The binder covered a surface made largely of β-strands on the outer-membrane lipoprotein carrier protein of Gammaproteobacteria. Leucine, isoleucine and aromatic side chains lay there among acidic and other polar groups, and the 68-residue minibinder met them mainly with two helices and the adjoining loops.

Target sequence: MFKAIIRALAAGLLLNAAPGLARSESDDVWALLASQSQARGSFVQELSDEDGELLERTRGRYAVLRPGFFRWEIQEPDQQLIVVSGTDLWHYDRDLAAATRRDTSQTNEFTPLELLAGDSDELREKFTTQVLGPGQVRLVPTFPQAGFASVDITWKDEAVVAMAVVDRSGQTIDLALTPDAAPAALTAGDFEFTPPPGVDVYEPSDY

Starting binder: MRRFFGRYSAKEVKFGGKRYYRIVKKRGKVSKEEKKILVRLIIDAFYLPNYFFYYLFFPFYYFFPIDD

Predicted structure:
Amino acid sequence: MFKAIIRALAAGLLLNAAPGLARSESDDVWALLASQSQARGSFVQELSDEDGELLERTRGRYAVLRPGFFRWEIQEPDQQLIVVSGTDLWHYDRDLAAATRRDTSQTNEFTPLELLAGDSDELREKFTTQVLGPGQVRLVPTFPQAGFASVDITWKDEAVVAMAVVDRSGQTIDLALTPDAAPAALTAGDFEFTPPPGVDVYEPSDY
Amino acid sequence: MRRFFGRYSAKEVKFGGKRYYRIVKKRGKVSKEEKKILVRLIIDAFYLPNYFFYYLFFPFYYFFPIDD
Repeated sequence: MFKAIIRALAAGLLLNAAPGLARSESDDVWALLASQSQARGSFVQELSDEDGELLERTRGRYAVLRPGFFRWEIQEPDQQLIVVSGTDLWHYDRDLAAATRRDTSQTNEFTPLELLAGDSDELREKFTTQVLGPGQVRLVPTFPQAGFASVDITWKDEAVVAMAVVDRSGQTIDLALTPDAAPAALTAGDFEFTPPPGVDVYEPSDY
Repeated sequence: MRRFFGRYSAKEVKFGGKRYYRIVKKRGKVSKEEKKILVRLIIDAFYLPNYFFYYLFFPFYYFFPIDD
């Protein structure tokens, strides 16, 4: 009765944990994106050059309602607003006192922000997913017209908390997202934009 | 256009195989003449597919297409 069977089984179990974690993280990011029908909170956005030098920082608030509704409100250092409402894209610049509206239905360009507001089931097929560690993946676009080289997504407690976008020139945009603790529900009406009084409105047909 | 660039910091950048001047956005009020130029560039940039969805860059910059 000298077979010490118990110690061998425990060691084997510990050695097999890593592969399950890596596979789970890849599936977890796409499951998270698929399950996030709404999100709102605050952001800090930093632009850095290819040498890692900070070029600019902004902060503001974001809102997402999947699919097709997106609001990005810059509050500091200036006030700008980007709103996607279905196929309407609005850009408002307070200092310029101007707003532009564009129909997005005819574009085939993809932006990293579509990861937050797009149809995640179809998005998954457009990327190679690389696990970087617990709660972090790198998405590499498989389509040649992508305007960016990669997007890193970090999540914690079932929420996306960071995105790092590297463009093809080597510039990096780092987003830190702070979800609201008790978010109010969102509807499509929360993404309607009405130009303020005194703001000039422009459309592509004006040119 | 040369009058306009005297007030702004600009660098040449490439996106999607096309060249642009990247103009650092200045805060505060702009003149009516500046607004006309800047709005035209915003419209032109939104019309060009390579820049249409660079939402993360648009808050920082105006983009001037570089044609000879």

All structures and effects on binding described here were computed, and none was measured. Each round added mutations to the reference, meaning the best design up to that point.

## Round 1: R22Q

R22Q, in the binder's second strand, left computed binding about the same. The arginine had only grazed target Leu55 and Gln171, whereas the glutamine hydrogen-bonded to Gln171. That bond brought no evident advantage, and the starting design remained the reference.

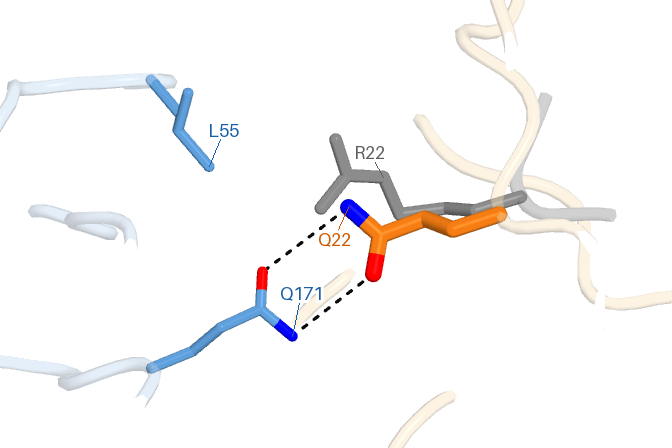
R22Q beside target Leu55 and Gln171, with the old side chain gray, the new one orange and target residues blue. Each close-up shows one of several predicted models, with close polar atoms joined by dashes; the text counts only contacts that most of the models share.

## Round 2: K35Y

With K35Y in the first helix, the design scored below the reference. The lysine had formed a salt bridge with target Asp200 and hydrogen bonds to the backbone of Leu96 and Ala97. The variant could not be placed reliably, but a neutral ring is probably a poor substitute for a flexible, positive side chain among these oxygens.

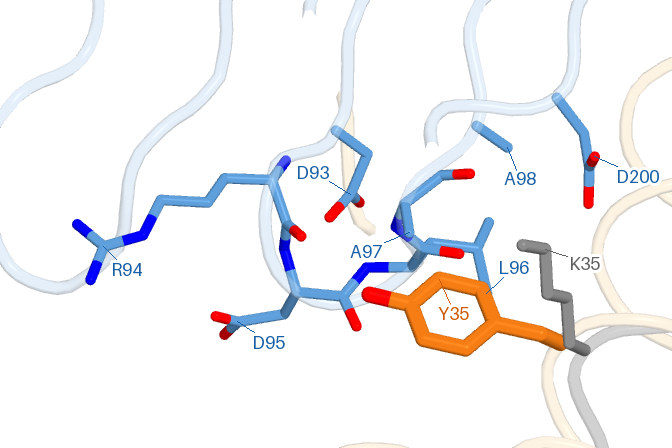
K35Y laid onto the earlier pose, near target Leu96, Ala97 and Asp200.

## Round 3: Y54V

Y54V, in the second helix, scored level with the reference and was not kept. The tyrosine had just brushed target Gly147 and the valine found no lasting partner, so there was apparently little to lose.

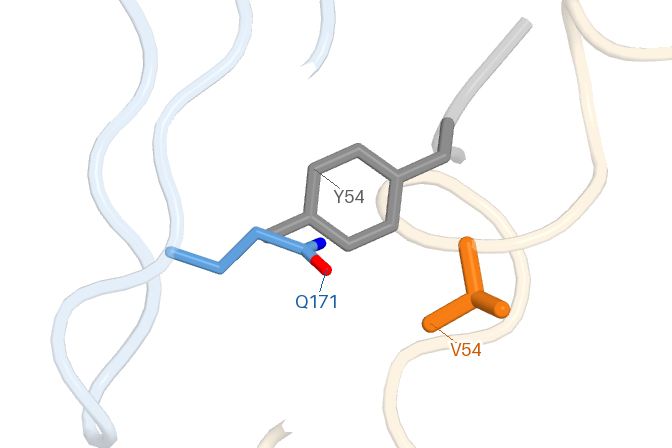
Y54V near target Gln171, with the old binder laid onto the new pose.

## Round 4: Y51F and F52L

Computed binding went up with Y51F and F52L in the second helix, and both were carried forward. Binder Tyr51 had hardly reached target Glu109, while Phe51 lay against Thr107 and Glu109 and bonded to the latter through its backbone. Binder Leu52 retained the contact with target Leu89 and exchanged Arg102 for Thr111. The smaller side chains may have seated the helix better, though their effects were not separated.

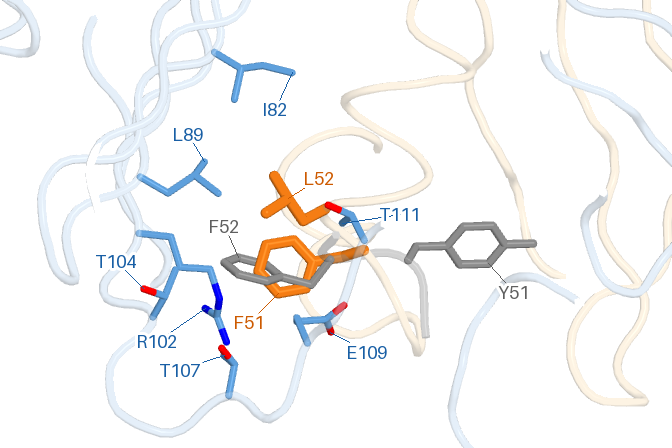
Y51F and F52L among target Leu89, Arg102, Thr107, Glu109 and Thr111.

## Round 5: K35W, F53D and P59S

The combination of K35W, F53D and P59S scored far below the reference. No dependable pose emerged, leaving only the old contacts as clues. Binder Lys35 had paired with target Asp200. In the second helix, Phe53 had rested on target Pro112, Val165 and Asp167, where an aspartate would plausibly lose nonpolar contact and meet a like charge. Loop residue Pro59 had covered target Ile74. Any of these changes could have contributed.

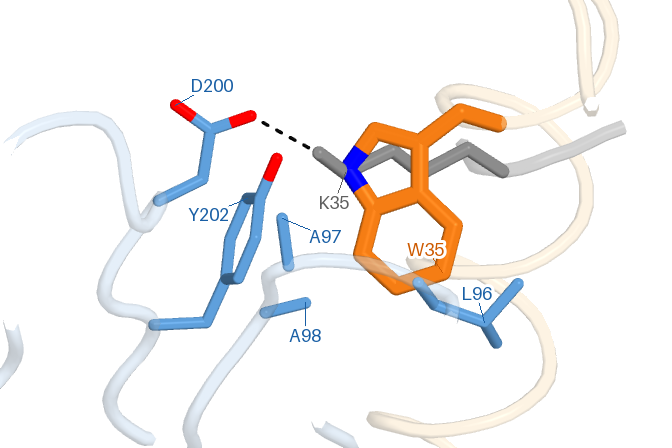
K35W beside target Leu96, Asp200 and Tyr202.

## Round 6: L38P and F46Y

L38P and F46Y, both in the first helix, gave a design far inferior by the score. Binder Leu38 had touched target Leu96, and binder Phe46 had lain against target Thr100 and Arg102. The new pose was uncertain. Proline, which lacks a backbone amide hydrogen, may have disrupted the helix, but a cost from the tyrosine hydroxyl cannot be excluded.

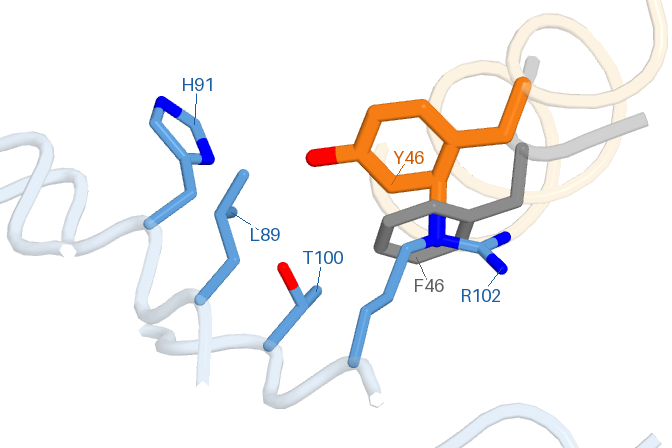
F46Y near target Leu89, His91, Thr100 and Arg102.

## Round 7: F60N

F60N, in the loop after the second helix, scored above the reference and was adopted. The phenylalanine had spread over target Glu56, Thr58, Ile74, Pro77 and Asp78. Asparagine stayed against Glu56 and Pro77 and added a hydrogen bond to Glu56, suggesting that this partly acidic patch suited a small amide better than a hydrophobic ring.

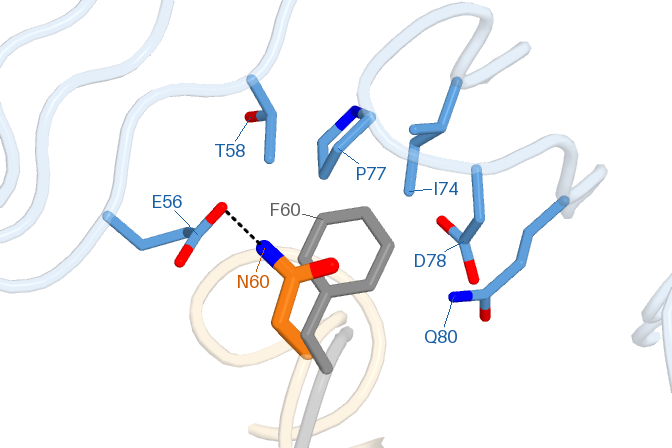
F60N among target Glu56, Thr58, Pro77 and Asp78.

## Round 8: Y55W and F58L

Computed binding went down with Y55W in the second helix and F58L in the following loop. The tryptophan kept the tyrosine's contact with target His91 and also reached Leu89, while the leucine stayed on target Leu47 but lost Gln171. Either the added bulk or the missing ring could explain the decline, and neither mutation was kept.

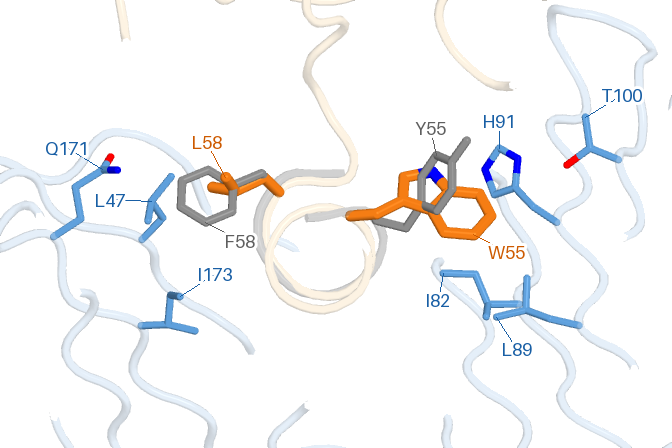
Y55W and F58L with target Leu47, Leu89, His91 and Gln171.

## Round 9: F58Y

On its own, F58Y made no appreciable difference to the score. The ring remained on target Leu47, shifted from Gln171 to Ile173 and gained a hydrogen bond to Asp167. That bond may only have repaid the cost of taking the hydroxyl out of water. The reference was unchanged.

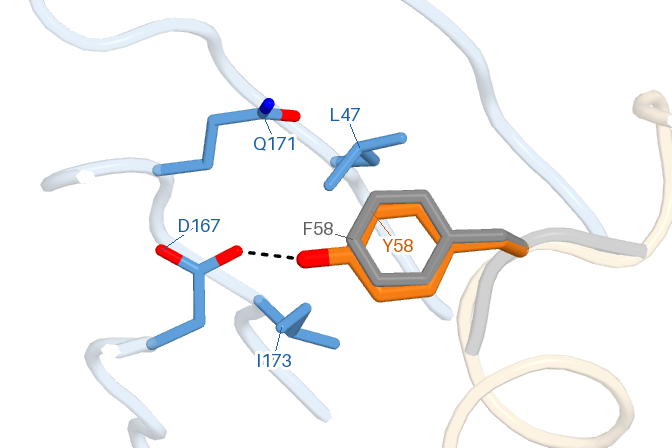
F58Y beside target Leu47, Asp167, Gln171 and Ile173.

## Round 10: G16D, V24K, L56I and F58Y

Together, G16D, V24K, L56I and F58Y proved superior by the score and formed the new reference. In the second strand, Lys24 made a salt bridge with target Glu56, where valine had had no stable contact. In the second helix, Ile56 kept the leucine's hydrophobic target partners Phe70, Trp72 and Leu113 but left Ile82 and Thr111. Binder Tyr58 hydrogen-bonded to target Asp167 and Gln171, while loop residue Asp16 had no regular partner. Since F58Y alone had been neutral, the salt bridge is a plausible but unisolated contributor.

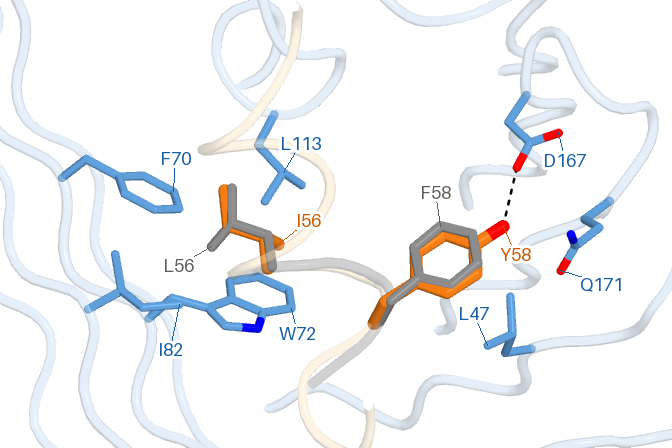
L56I and F58Y with target Phe70, Trp72, Leu113, Asp167 and Gln171.

## Round 11: V30E, F57N and N60K

Computed binding went down sharply with V30E, F57N and N60K. Phe57, in the binder's second helix, had nestled against target Pro112, Leu113 and Ile173, whereas asparagine merely skimmed the surface. Binder Lys60 lost the hydrogen bond to target Glu56 despite its complementary charge. Loop residue Glu30 touched target Leu96 as valine had, so the other two mutations seem the likelier causes.

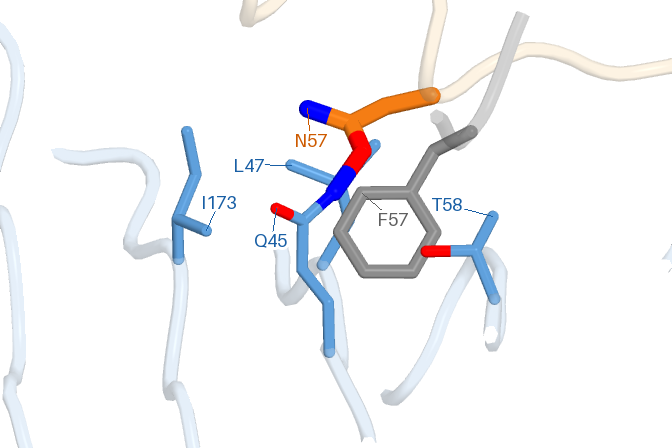
F57N near target Gln45, Leu47 and Ile173, with the old binder laid onto the new pose.

## Round 12: R40K, I42R and Y55L

R40K, I42R and Y55L scored on a par with the reference and were set aside. In the first helix, Lys40 stayed against target Tyr207, and Arg42 added a hydrogen bond to target His91 and a salt bridge with Asp93. Binder Leu55 gave up the tyrosine's contacts with target Leu89 and Arg102. Gains and losses may have cancelled.

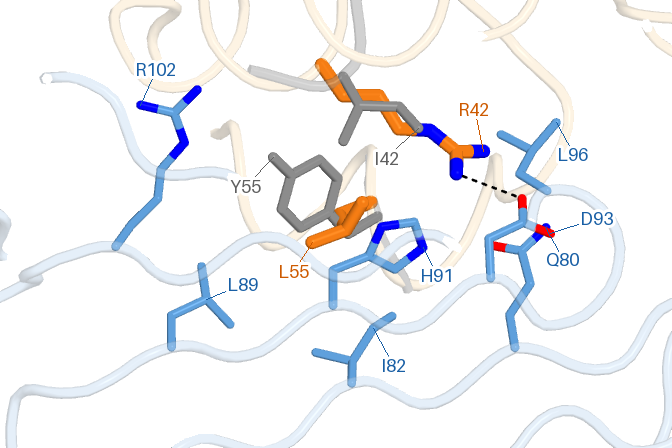
Y55L and I42R among target Ile82, Leu89, His91, Asp93 and Arg102.

## Round 13: K25R, K35E, I42M and I56A

The design carrying K25R, K35E, I42M and I56A was inferior by the score. Binder Glu35 put a negative charge beside target Asp200, probably turning attraction into repulsion. Loop residue Arg25 kept the salt bridge to target Asp93 but lost Asp78. Binder Met42 only grazed target His91, and binder Ala56 retained target Trp72 without Phe70 or Leu113. Each mutation gave something up, so none can be blamed alone.

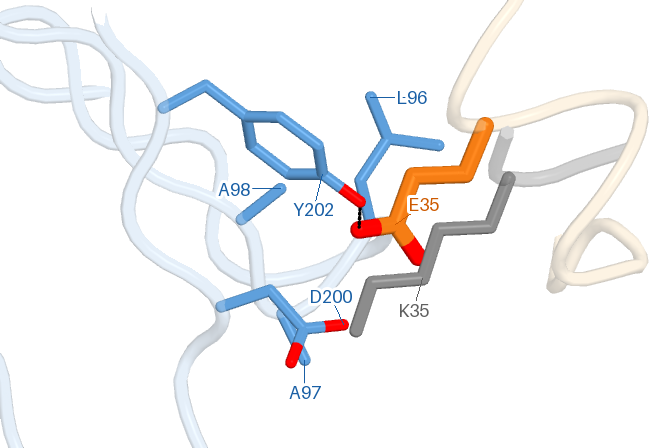
K35E near target Ala98, Asp200 and Tyr202.

## Round 14: I43R, F46L and I56L

I43R and F46L in the first helix, with the reversion I56L, scored below the reference. Binder Ile43 had fitted against target Thr100, Pro204 and Tyr207, but arginine reached only Tyr202. Binder Leu46 stayed on target Arg102 and traded Thr107 for Thr100, while Leu56 of the binder recovered its earlier partners. Poorer nonpolar packing along the first helix is one reasonable reading.

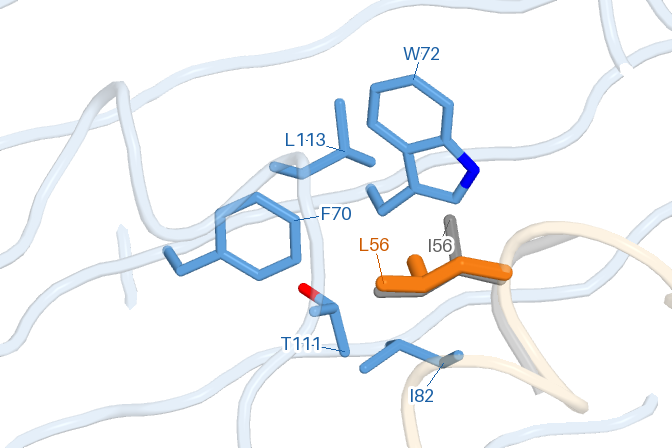
I56L among target Phe70, Trp72, Ile82, Thr111 and Leu113.

## Round 15: K29I and L52F

With K29I in a loop and the reversion L52F, computed binding went down. Binder Ile29 lost the lysine's faint contact with target Asp95. Binder Phe52 touched more than leucine had, lying against target Leu89 and Glu109 as well as Thr111. These contacts do not readily explain the result, although binder Tyr58 also lost its hold on target Gln171.

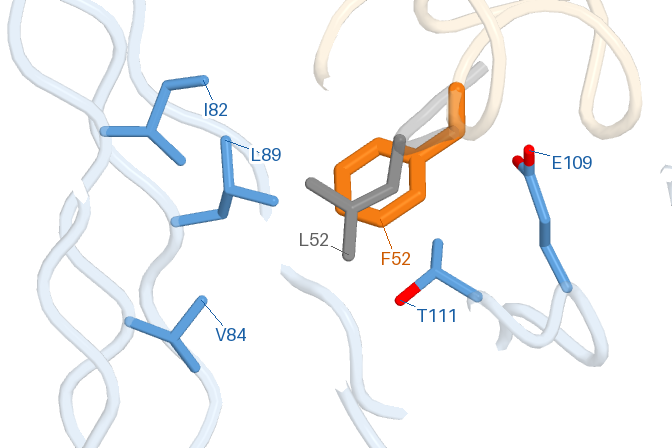
L52F beside target Leu89, Glu109 and Thr111.

## Round 16: G6K, R22Q and I42R

G6K, R22Q and I42R together scored above the reference, and all were carried forward. Binder Arg42 lay against target His91 as isoleucine had and added a hydrogen bond to it. Binder Gln22 preserved a bond to target Gln171 that the arginine had by then formed, and loop residue Lys6 made no persistent contact. R22Q and I42R had each appeared in a neutral round, so the source of the gain remained uncertain.

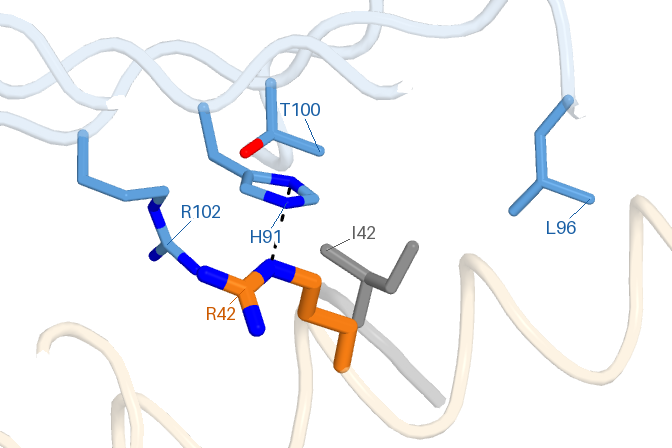
I42R near target His91, Leu96, Thr100 and Arg102.

## Round 17: E34D and D67K

Computed binding held steady with E34D in the first helix and D67K near the binder's C-terminus. Neither position engaged the target consistently before or after, which fits the lack of effect, and neither mutation was kept.

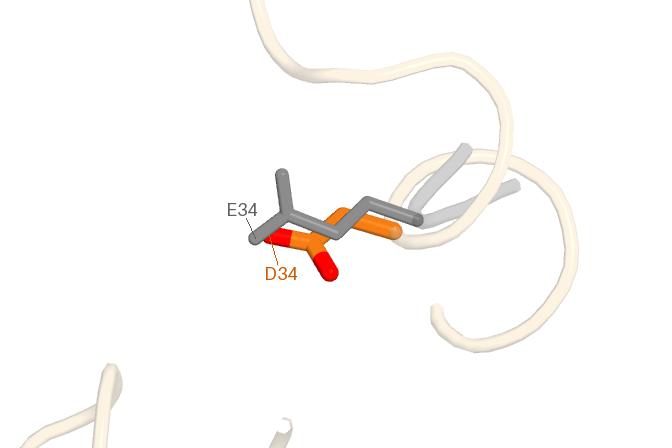
E34D, with no target residue close enough to be drawn.

## The final design

The best design came from round 16. It scored far above the start, had a confidently predicted interface, and carried G6K, G16D, R22Q, V24K, I42R, Y51F, F52L, L56I, F58Y and F60N.

Final binder: MRRFFKRYSAKEVKFDGKRYYQIKKKRGKVSKEEKKILVRLRIDAFYLPNFLFYYIFYPNYYFFPIDD

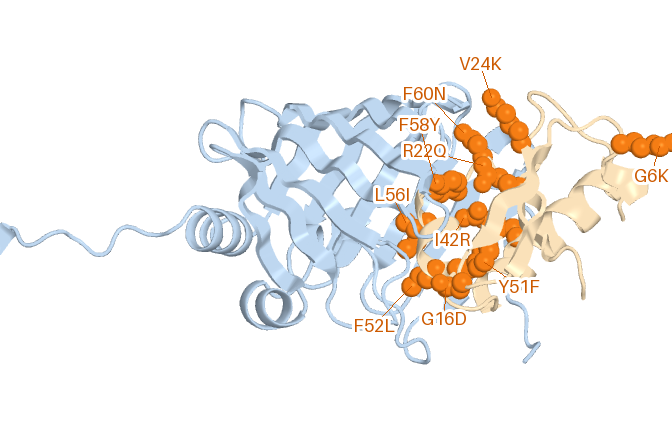
The final complex, with the target pale blue, the binder pale orange and side chains that differ from the start as orange spheres.

## What the target wants

The predictions favored a hydrophobic center on the binder's two helices. In the final model, binder Ile43 and Phe46 between them covered target Tyr202, Arg102 and Leu89. Binder Phe53 and Phe57 met the region of target Pro112, and binder Tyr55 and Ile56 shared target Leu89. Larger was not reliably better: the preferred designs had leucine at binder position 52 and tyrosine at 55, along with an aromatic ring at 58 against target Leu47.

Around that center, the score favored positive charges and hydrogen-bond donors facing acidic groups. Single mutations gave the clearest support to binder Lys35, at target Asp200 and the nearby backbone, and binder Asn60, at target Glu56. Binder Lys25 bridged target Asp78 and Asp93 at both start and finish, while the binder's Lys24 and Arg42 were supported only in combinations.

Lower-scoring designs suggested avoiding the loss of binder Lys35, proline within the first helix, and polar or charged residues at binder positions 43, 53 and 57. Apart from Lys35, these cautions rest on mutations made in groups.